Client: The target is the excreted virulence factor EspC: MTSREIRIPLDEAVTVLQDLNEFVVSLDRLGSRMASGTADEHTVGTFVLDWDVARRLSRARRFISVALDAQLSEEENAEIDALCDEGRFYGDESER

The starting design is an 87-residue minibinder: SPVRYSAKDLELARQFRELVGEAGRREAIEAFLEAFAVSDSFEEFYAEARRRNPVFAKPELRGVLKQLFERGVYNYLVSQVRRLLEL

In silico complex, binder last:
């Protein structure tokens, strides 16, 4: 029998939401500036480094991953791990 | 597990298991994972891990813990880190 729900503490969920909201809004604004010629790919790279995006995304993922590890069976987690491993990761693939 | 761990990660996990010893290994793995889940830097992680399990005060374990933390925090989900340490 497979669980269909997990619980995440509200405070942690809000922290994740704040990080995601900042990244989504900022990237949309960067996209608009690129379209208008006032930003380029270098500007996006600088944003990713200056906003500490990688560390904050890693932390957001850990909030979810901790909940999954604590609340789901080993079998359920193995299935989820396999789904997550299906992703396209920069540096692992050649251009199609 | 369908996750393919690098040879480096497998060796670090082996060193971790050897240094924590067979007795208390389950408790050491849980302490690692609990500290891993809440820490944003190695120094936070190391302080938290040592608070949870005194085995981590062994000086020879610090370098292994640093590499496991820094490599794990970006490369793996928590369940994948758990499985790596249990192998």
């Amino acid at each position: 029998m497979t669980s269909r729900e997990i619980r995440i503490p509200l405070d942690e969920a809000v922290t994740v939401l704040q990080d995601l909201n900042e990244f989504v809004v900022s990237l949309d604004r960067l996209g608009s500036r690129m379209a208008s010629g006032t930003a380029d790919e270098h500007t996006v790279g600088t944003f990713v480094l200056d906003w500490d995006v990688a560390r904050r995304l890693s932390r957001a993922r850990r909030f979810i991953s901790v909940a999954l590890d604590a609340q789901l069976s080993e079998e359920e987690n193995a299935e989820i791990d396999a789904l997550c491993d299906e992703g396209r990761f920069y540096g692992d693939e050649s251009e199609r | 597990s369908p996750v393919r761990y690098s040879a480096k990660d497998l060796e670090l996990a082996r060193q971790f298991r050897e240094l924590v010893g067979e007795a208390g290994r389950r408790e050491a793995i849980e302490a690692f994972l609990e500290a891993f889940a809440v820490s944003d830097s190695f120094e936070e992680f190391y302080a938290e891990a040592r608070r949870r399990n005194p085995v981590f005060a062994k000086p020879e374990l610090r370098g292994v813990l640093k590499q496991l933390f820094e490599r794990g925090v970006y490369n793996y989900l928590v369940s994948q880190v758990r499985r790596l340490l249990e192998l």

How does it sit?

Consultant: Every structure here, like every gain or loss, is computed rather than measured. The binder lies along a helical surface, basic at one end and acidic at the other. Its Asp40 forms salt bridges with target Arg55, Arg59 and Arg62. Binder Val73, Tyr74, Leu77 and Val78 cover the middle, while Ser79, Gln80 and Arg82 reach the target's acidic residues.

Client: The first step changes the binder by Ser79Leu + Gln80Lys + Arg82Lys. The old side chains bond to target Asp81, Asp85 and Asp69, respectively. What happens?

Consultant: Predicted affinity falls sharply, so the starting design stays. No reliable pose emerges. Disturbing these polar links together may be too costly.

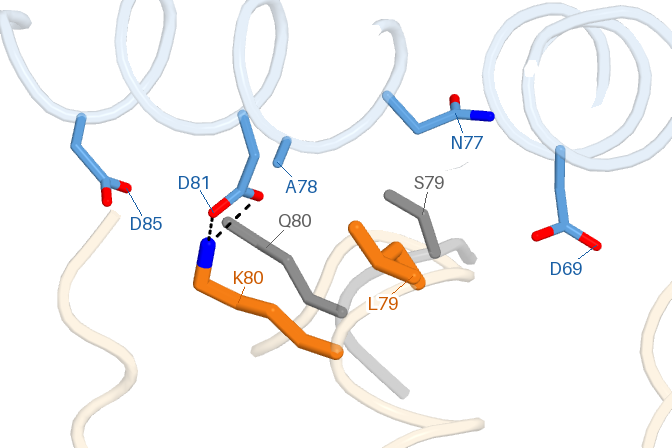
Ser79Leu + Gln80Lys near target Asp81 and Asp85, with old side chains gray, new ones orange and target residues blue. The close-ups each come from a single predicted structure, whose polar contacts are dashed; the text follows the consensus of the predictions, so the two can differ.

Client: What about Arg4Lys + Val73Phe? Arg4 has no lasting contact, and Val73 makes backbone hydrogen bonds with target Ser58 and Arg61.

Consultant: This ranks higher and becomes the best design so far. Phe73 rests against target Arg55, Ser58 and Arg59, while Lys4 finds no steady partner. The ring probably helps by covering the arginines' hydrocarbon stems, though the replacements aren't tested separately.

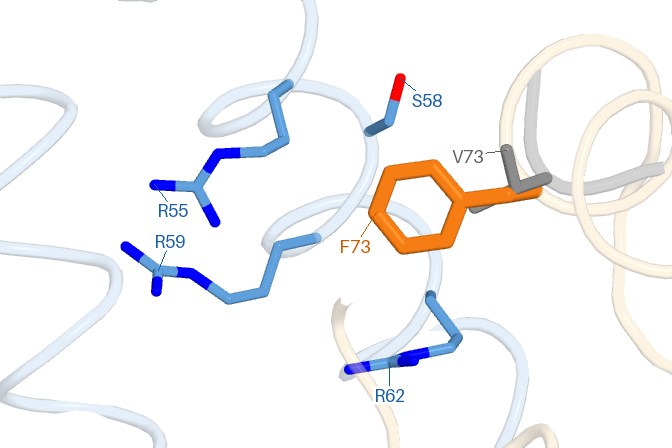
Val73Phe beside target Arg55, Ser58, Arg59 and Arg62.

Client: And Asp40Trp + Gln80His? Asp40 now pairs with target Arg59 and Arg62, and Gln80 hydrogen-bonds to target Asp85.

Consultant: It underperforms badly in silico and is dropped. The binder cannot be placed with confidence. Losing a negative charge beside the arginines is one plausible cause.

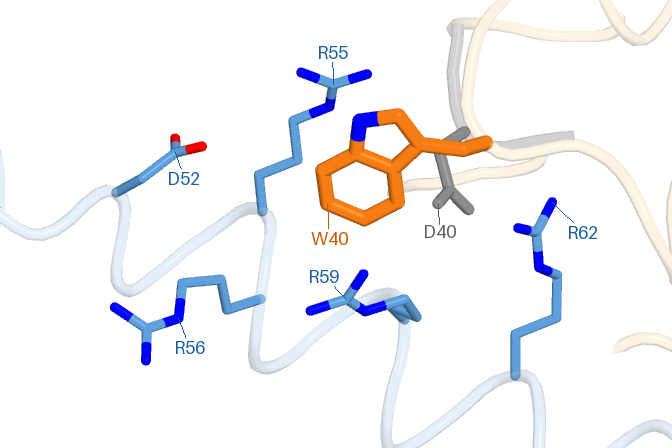
Asp40Trp near target Arg55, Arg59 and Arg62.

Client: How about Tyr74Arg + Arg82Lys? Tyr74 lies against target Ala54, Arg55 and Ser58, and Arg82 pairs with target Asp69.

Consultant: The design ranks lower, so neither is kept. Arg74 retains only a backbone hydrogen bond with target Arg61, and Lys82 hardly reaches target Asp69. Either the lost packing or the lost salt bridge could explain it.

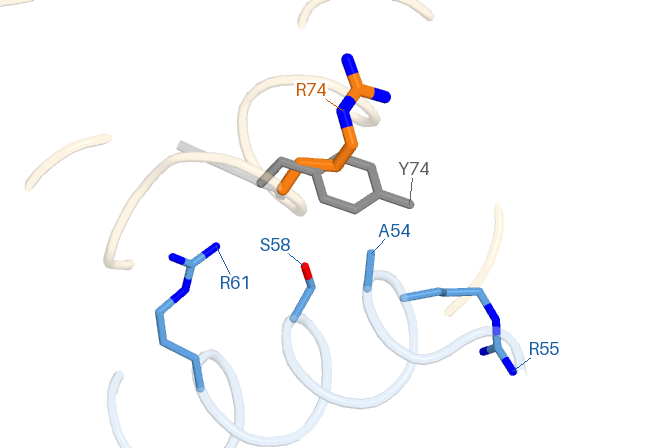
Tyr74Arg beside target Ala54, Arg55, Ser58 and Arg61.

Client: Take Tyr74Arg + Leu77Tyr + Arg83Glu. Tyr74 sits as before, Leu77 touches target Arg61, Ser65, Asp81 and Cys84, and Arg83 pairs with that same Asp81.

Consultant: Predicted affinity falls, and the set is discarded. Tyr77 keeps the leucine's contacts, but Arg74 again sheds its packing and Glu83 loses the salt bridge. Both new charges lie near like charges on the target, which probably hurts.

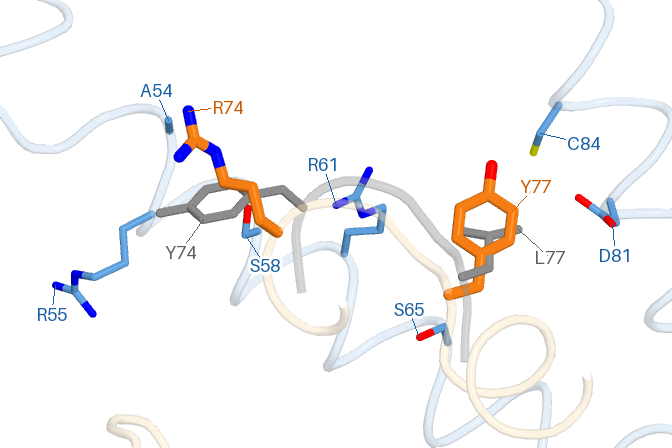
Leu77Tyr + Tyr74Arg with target Arg55, Arg61, Ser65 and Cys84.

Client: What does Ser39Asp + Val78Phe + Ser79Tyr do? Ser39 has a backbone bond with target Arg62. Val78 covers target Ser65, Val66 and Asp69, and Ser79 meets target Asn77 and Asp81.

Consultant: Predicted affinity rises, and all three carry forward. Tyr79 hydrogen-bonds to target Glu74 and spreads over target Asn77, Ala78 and Asp81. Asp39 and Phe78 keep their predecessors' partners. Broader aromatic packing may help, as may extra negative charge near the arginines.

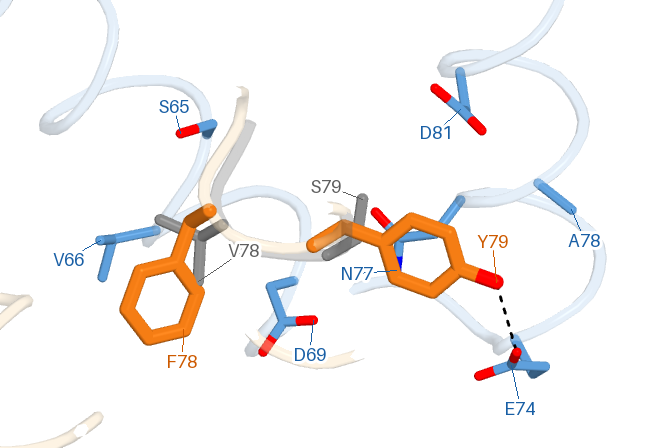
Ser79Tyr + Val78Phe against target Ser65, Val66, Glu74 and Asn77.

Client: Next is Arg71Lys + Phe73Leu + Phe78Ile. Arg71 has no stable partner. Phe73 covers target Arg55, Ser58, Arg59 and Arg62, and Phe78 the patch around target Val66.

Consultant: That ranks far lower and is set aside. There is no dependable pose to inspect, but smaller aliphatic side chains may fail to cover what the rings do.

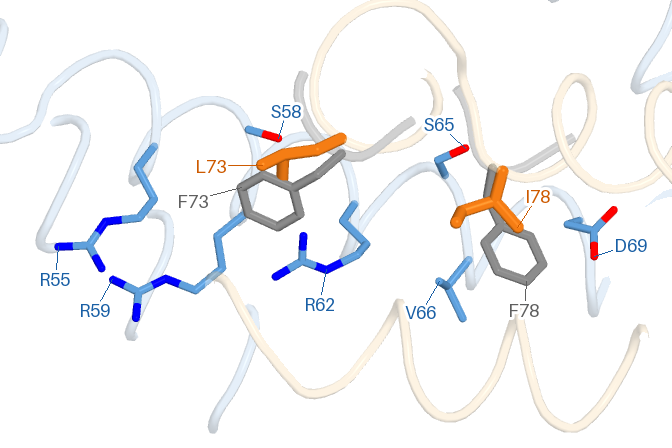
Phe73Leu + Phe78Ile near target Arg59, Arg62 and Val66.

Client: And Glu18Arg + Tyr74Leu + Leu77Thr? Glu18 makes no steady contact. Tyr74 still touches target Ala54, Arg55 and Ser58, and Leu77 touches target Arg61, Ser65 and Cys84.

Consultant: It outperforms the best design so far in silico and takes its place. Leu74 packs only against target Ala54, Thr77 only against target Arg61, and Arg18 stays unengaged. That thinner packing doesn't explain the gain. Elsewhere, binder Tyr79 adds a backbone bond with target Ser65, and binder Arg82 a salt bridge with target Glu74, so perhaps their helix settles better.

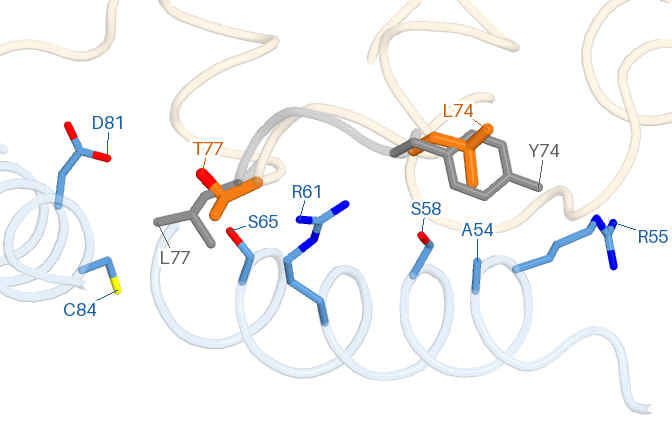
Tyr74Leu + Leu77Thr with target Ala54, Arg61, Ser65 and Cys84.

Client: What of Val38Tyr + Phe78Leu? Val38 just grazes target Arg62, while Phe78 lies on target Ser65, Val66 and Asp69.

Consultant: Predicted affinity falls steeply, and both are rejected. Leu78 keeps the same partners and Tyr38 reaches target Val66, but binder Tyr79 and Arg82 lose contacts with target Glu74. The ring at 78 may position those neighbors, or Tyr38 may intrude.

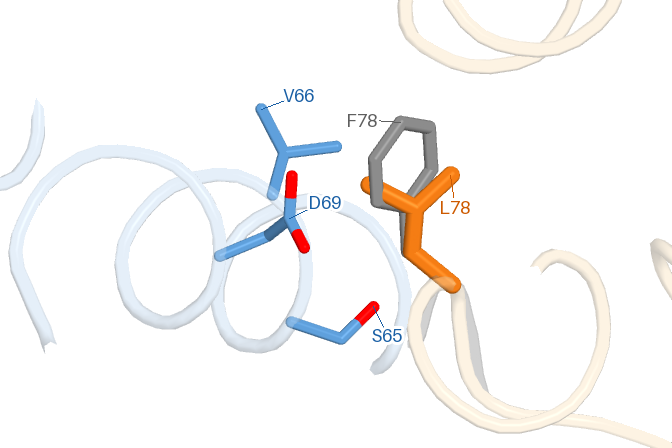
Phe78Leu beside target Ser65, Val66 and Asp69.

Client: Consider Pro2Lys + Asp39Lys + Asp40Trp. Pro2 brushes target Asp85, Asp39 has the backbone bond with target Arg62, and Asp40 pairs with target Arg59 and Arg62.

Consultant: This ranks lower and isn't kept. Lys2 gains a backbone bond with target Asp85, and Lys39 preserves the existing one. Trp40 lies against target Arg59, Arg62 and Phe63, but that packing apparently cannot make up for the lost salt bridges and added positive charge.

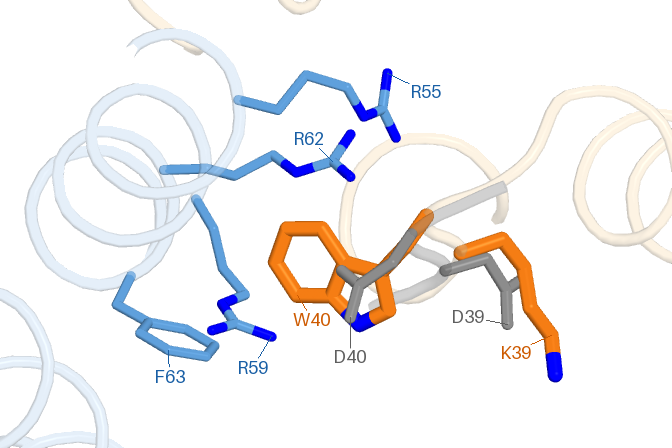
Asp40Trp + Asp39Lys near target Arg59, Arg62 and Phe63.

Client: And Val38Phe + Asp40Ser, where Val38 skims target Arg62 and Asp40 holds those salt bridges?

Consultant: The pair underperforms in silico and is dropped. Phe38 makes a backbone bond with target Arg62, but binder Asp39 loses its own, and Ser40 has no lasting contact. With small and large substitutes both faring poorly, the missing charge at 40 is the likely common cause.

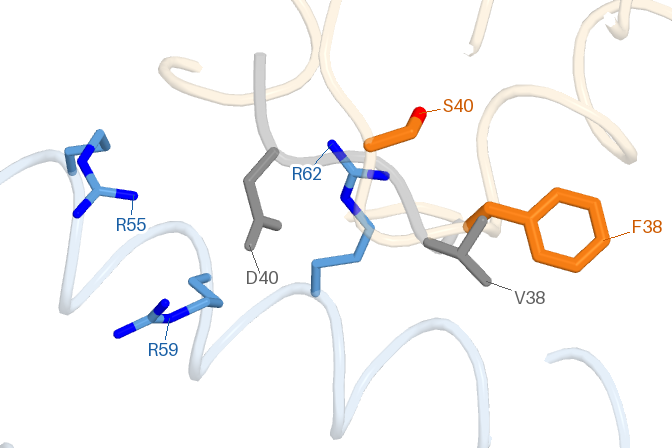
Asp40Ser + Val38Phe with target Arg55, Arg59 and Arg62.

Client: How does Pro2His + Asp39Arg + Arg82Ala fare? Pro2 and Asp39 sit as before, and Arg82 bridges target Asp69 and Glu74.

Consultant: Predicted affinity falls, so nothing carries forward. His2 and Arg39 make backbone bonds with target Asp85 and Arg62, respectively, while Ala82 loses the salt bridges. That loss probably matters, and Arg39 may also repel the target's arginines.

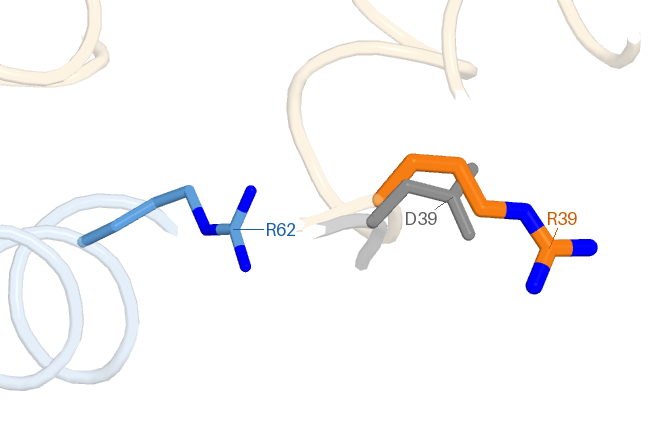
Asp39Arg beside target Arg62.

Client: Then Phe36Asn + Phe73Ala + Leu74Val? Phe36 has a backbone bond with target Arg62, Phe73 covers the arginine patch, and Leu74 touches target Ala54.

Consultant: It ranks much lower and is discarded. All three positions still make backbone bonds, but packing at 73 and 74 disappears, as does binder Asp40's salt bridge with target Arg59. Backbone bonds alone seem a poor substitute.

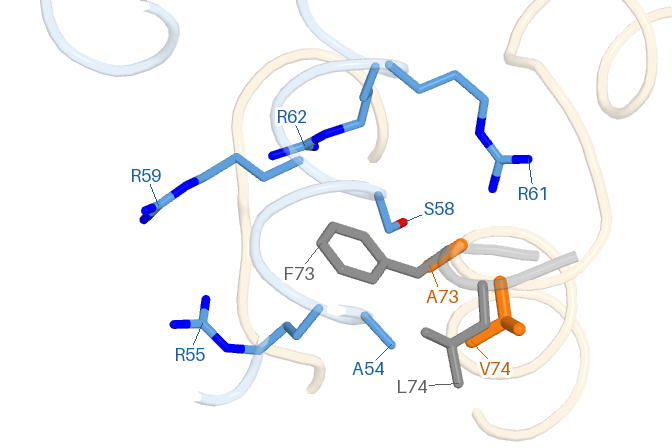
Phe73Ala + Leu74Val near target Ala54, Ser58, Arg59 and Arg61.

Client: What about Ala37Val + Val38Tyr + Leu74Tyr? Ala37 touches target Val66 and has a backbone bond with target Arg62, which Val38 grazes. Leu74 rests on target Ala54.

Consultant: In silico it underperforms, leaving the best design so far in place. Tyr74 adds packing against target Arg55, but Tyr38 makes only glancing contacts and Val37 loses the backbone bond. Extra bulk at 37 and 38 may spoil the fit.

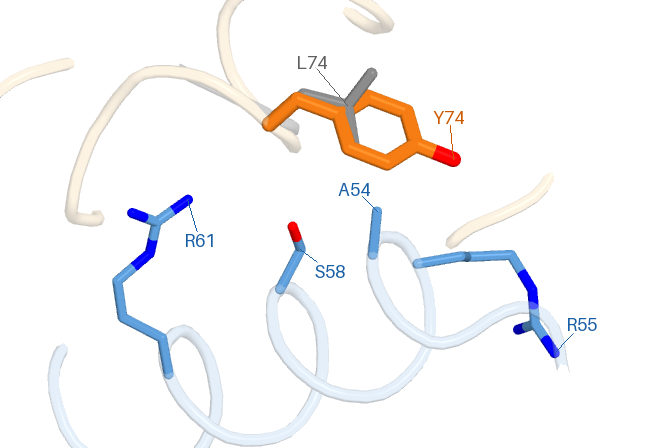
Leu74Tyr beside target Ala54, Arg55, Ser58 and Arg61.

Client: And Ala37Glu + Asp40Asn + Phe78Pro? Ala37 and Phe78 both touch target Val66, and Asp40 pairs with the arginines.

Consultant: Predicted affinity falls a long way, and the set is rejected. No trustworthy pose results. Asparagine lacks the charge, proline can distort a helix, and glutamate suits a nonpolar contact poorly, so any could contribute.

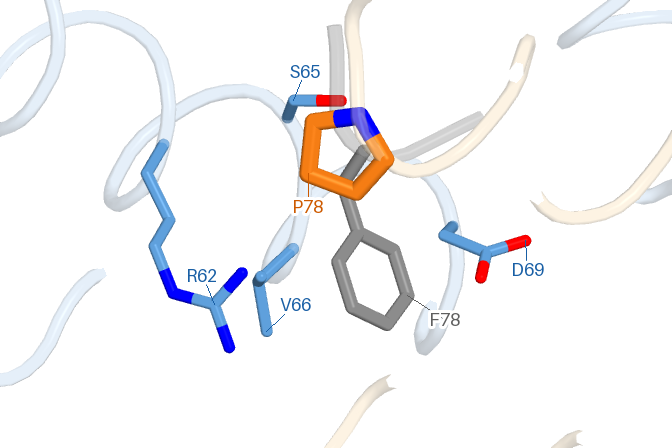
Phe78Pro near target Arg62, Ser65, Val66 and Asp69.

Client: What comes of Ser41Asn + Gly63Asp + Lys66Glu? Ser41 scarcely reaches target Arg55, and the other two have no steady contact.

Consultant: The design ranks higher, and all three are kept. Their own contacts stay much the same, but binder Glu70 gains a salt bridge with target Arg55. A more negative binder may suit this basic patch, an indirect effect that can't be assigned to one replacement.

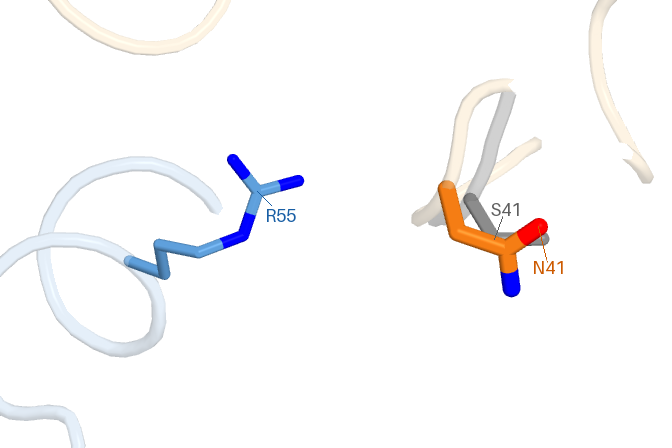
Ser41Asn beside target Arg55.

Client: And Glu70Arg + Phe73Asn + Leu74Ile? Glu70 has that salt bridge, Phe73 covers the arginine patch, and Leu74 now leans on target Arg55.

Consultant: It underperforms by a wide margin in silico and is dropped. Arg70 loses the salt bridge. Asn73 hydrogen-bonds to target Ser58, but neither it nor Ile74 retains the packing. Losing both charge pairing and nonpolar cover is the likely cost.

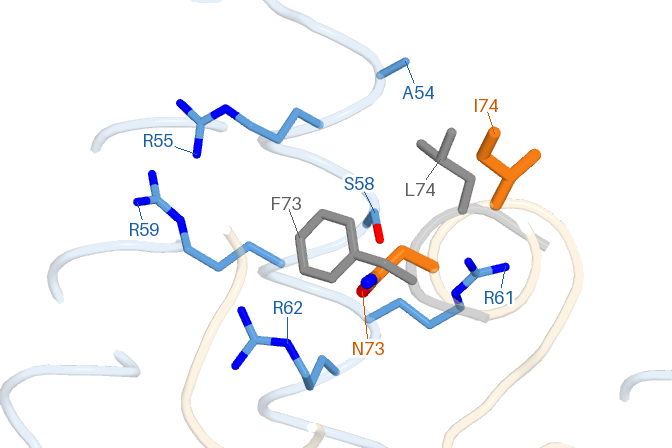
Phe73Asn + Leu74Ile with target Arg55, Ser58, Arg59 and Arg61.

Client: Which design is best overall?

Consultant: This one, which ranks far higher than the start: SPVKYSAKDLELARQFRRLVGEAGRREAIEAFLEAFAVDDNFEEFYAEARRRNPVFAKPELRDVLEQLFERGFLNYTFYQVRRLLEL

It carries Arg4Lys + Glu18Arg + Ser39Asp + Ser41Asn + Gly63Asp + Lys66Glu + Val73Phe + Tyr74Leu + Leu77Thr + Val78Phe + Ser79Tyr. Its interface is predicted with confidence, and in it binder Lys4 also forms a salt bridge with target Asp85.

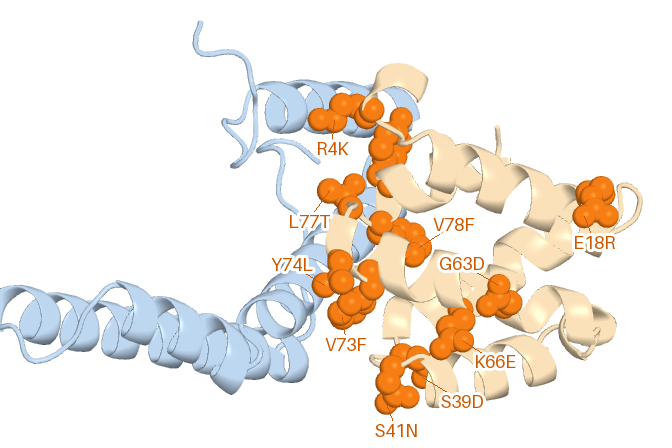
The whole final complex, with the target pale blue, the binder pale orange and side chains that differ from the start as orange spheres.

Client: So what does this target want from a binder?

Consultant: The predictions favor aromatic packing flanked by complementary charges, though replacements come in groups, so individual roles are inferred. On the binder, that means Phe73 across the target's arginine stems, Phe78 over target Val66, and Tyr79 reaching target Glu74. Acidic residues at binder 40 and 70 suit target Arg55, Arg59 and Arg62. At the acidic end, the favored binder residues are arginine at 82, for target Asp69 and Glu74, and a hydrogen-bonding glutamine at 80. Alanine fits at 37, leucine at 74 and threonine at 77, so bulk isn't needed everywhere.

The predictions disfavor removing the binder's rings at 73 or 78, neutralizing Asp40, shortening Arg82, or placing positive charge at 39, 70 or 74, beside the target's arginines.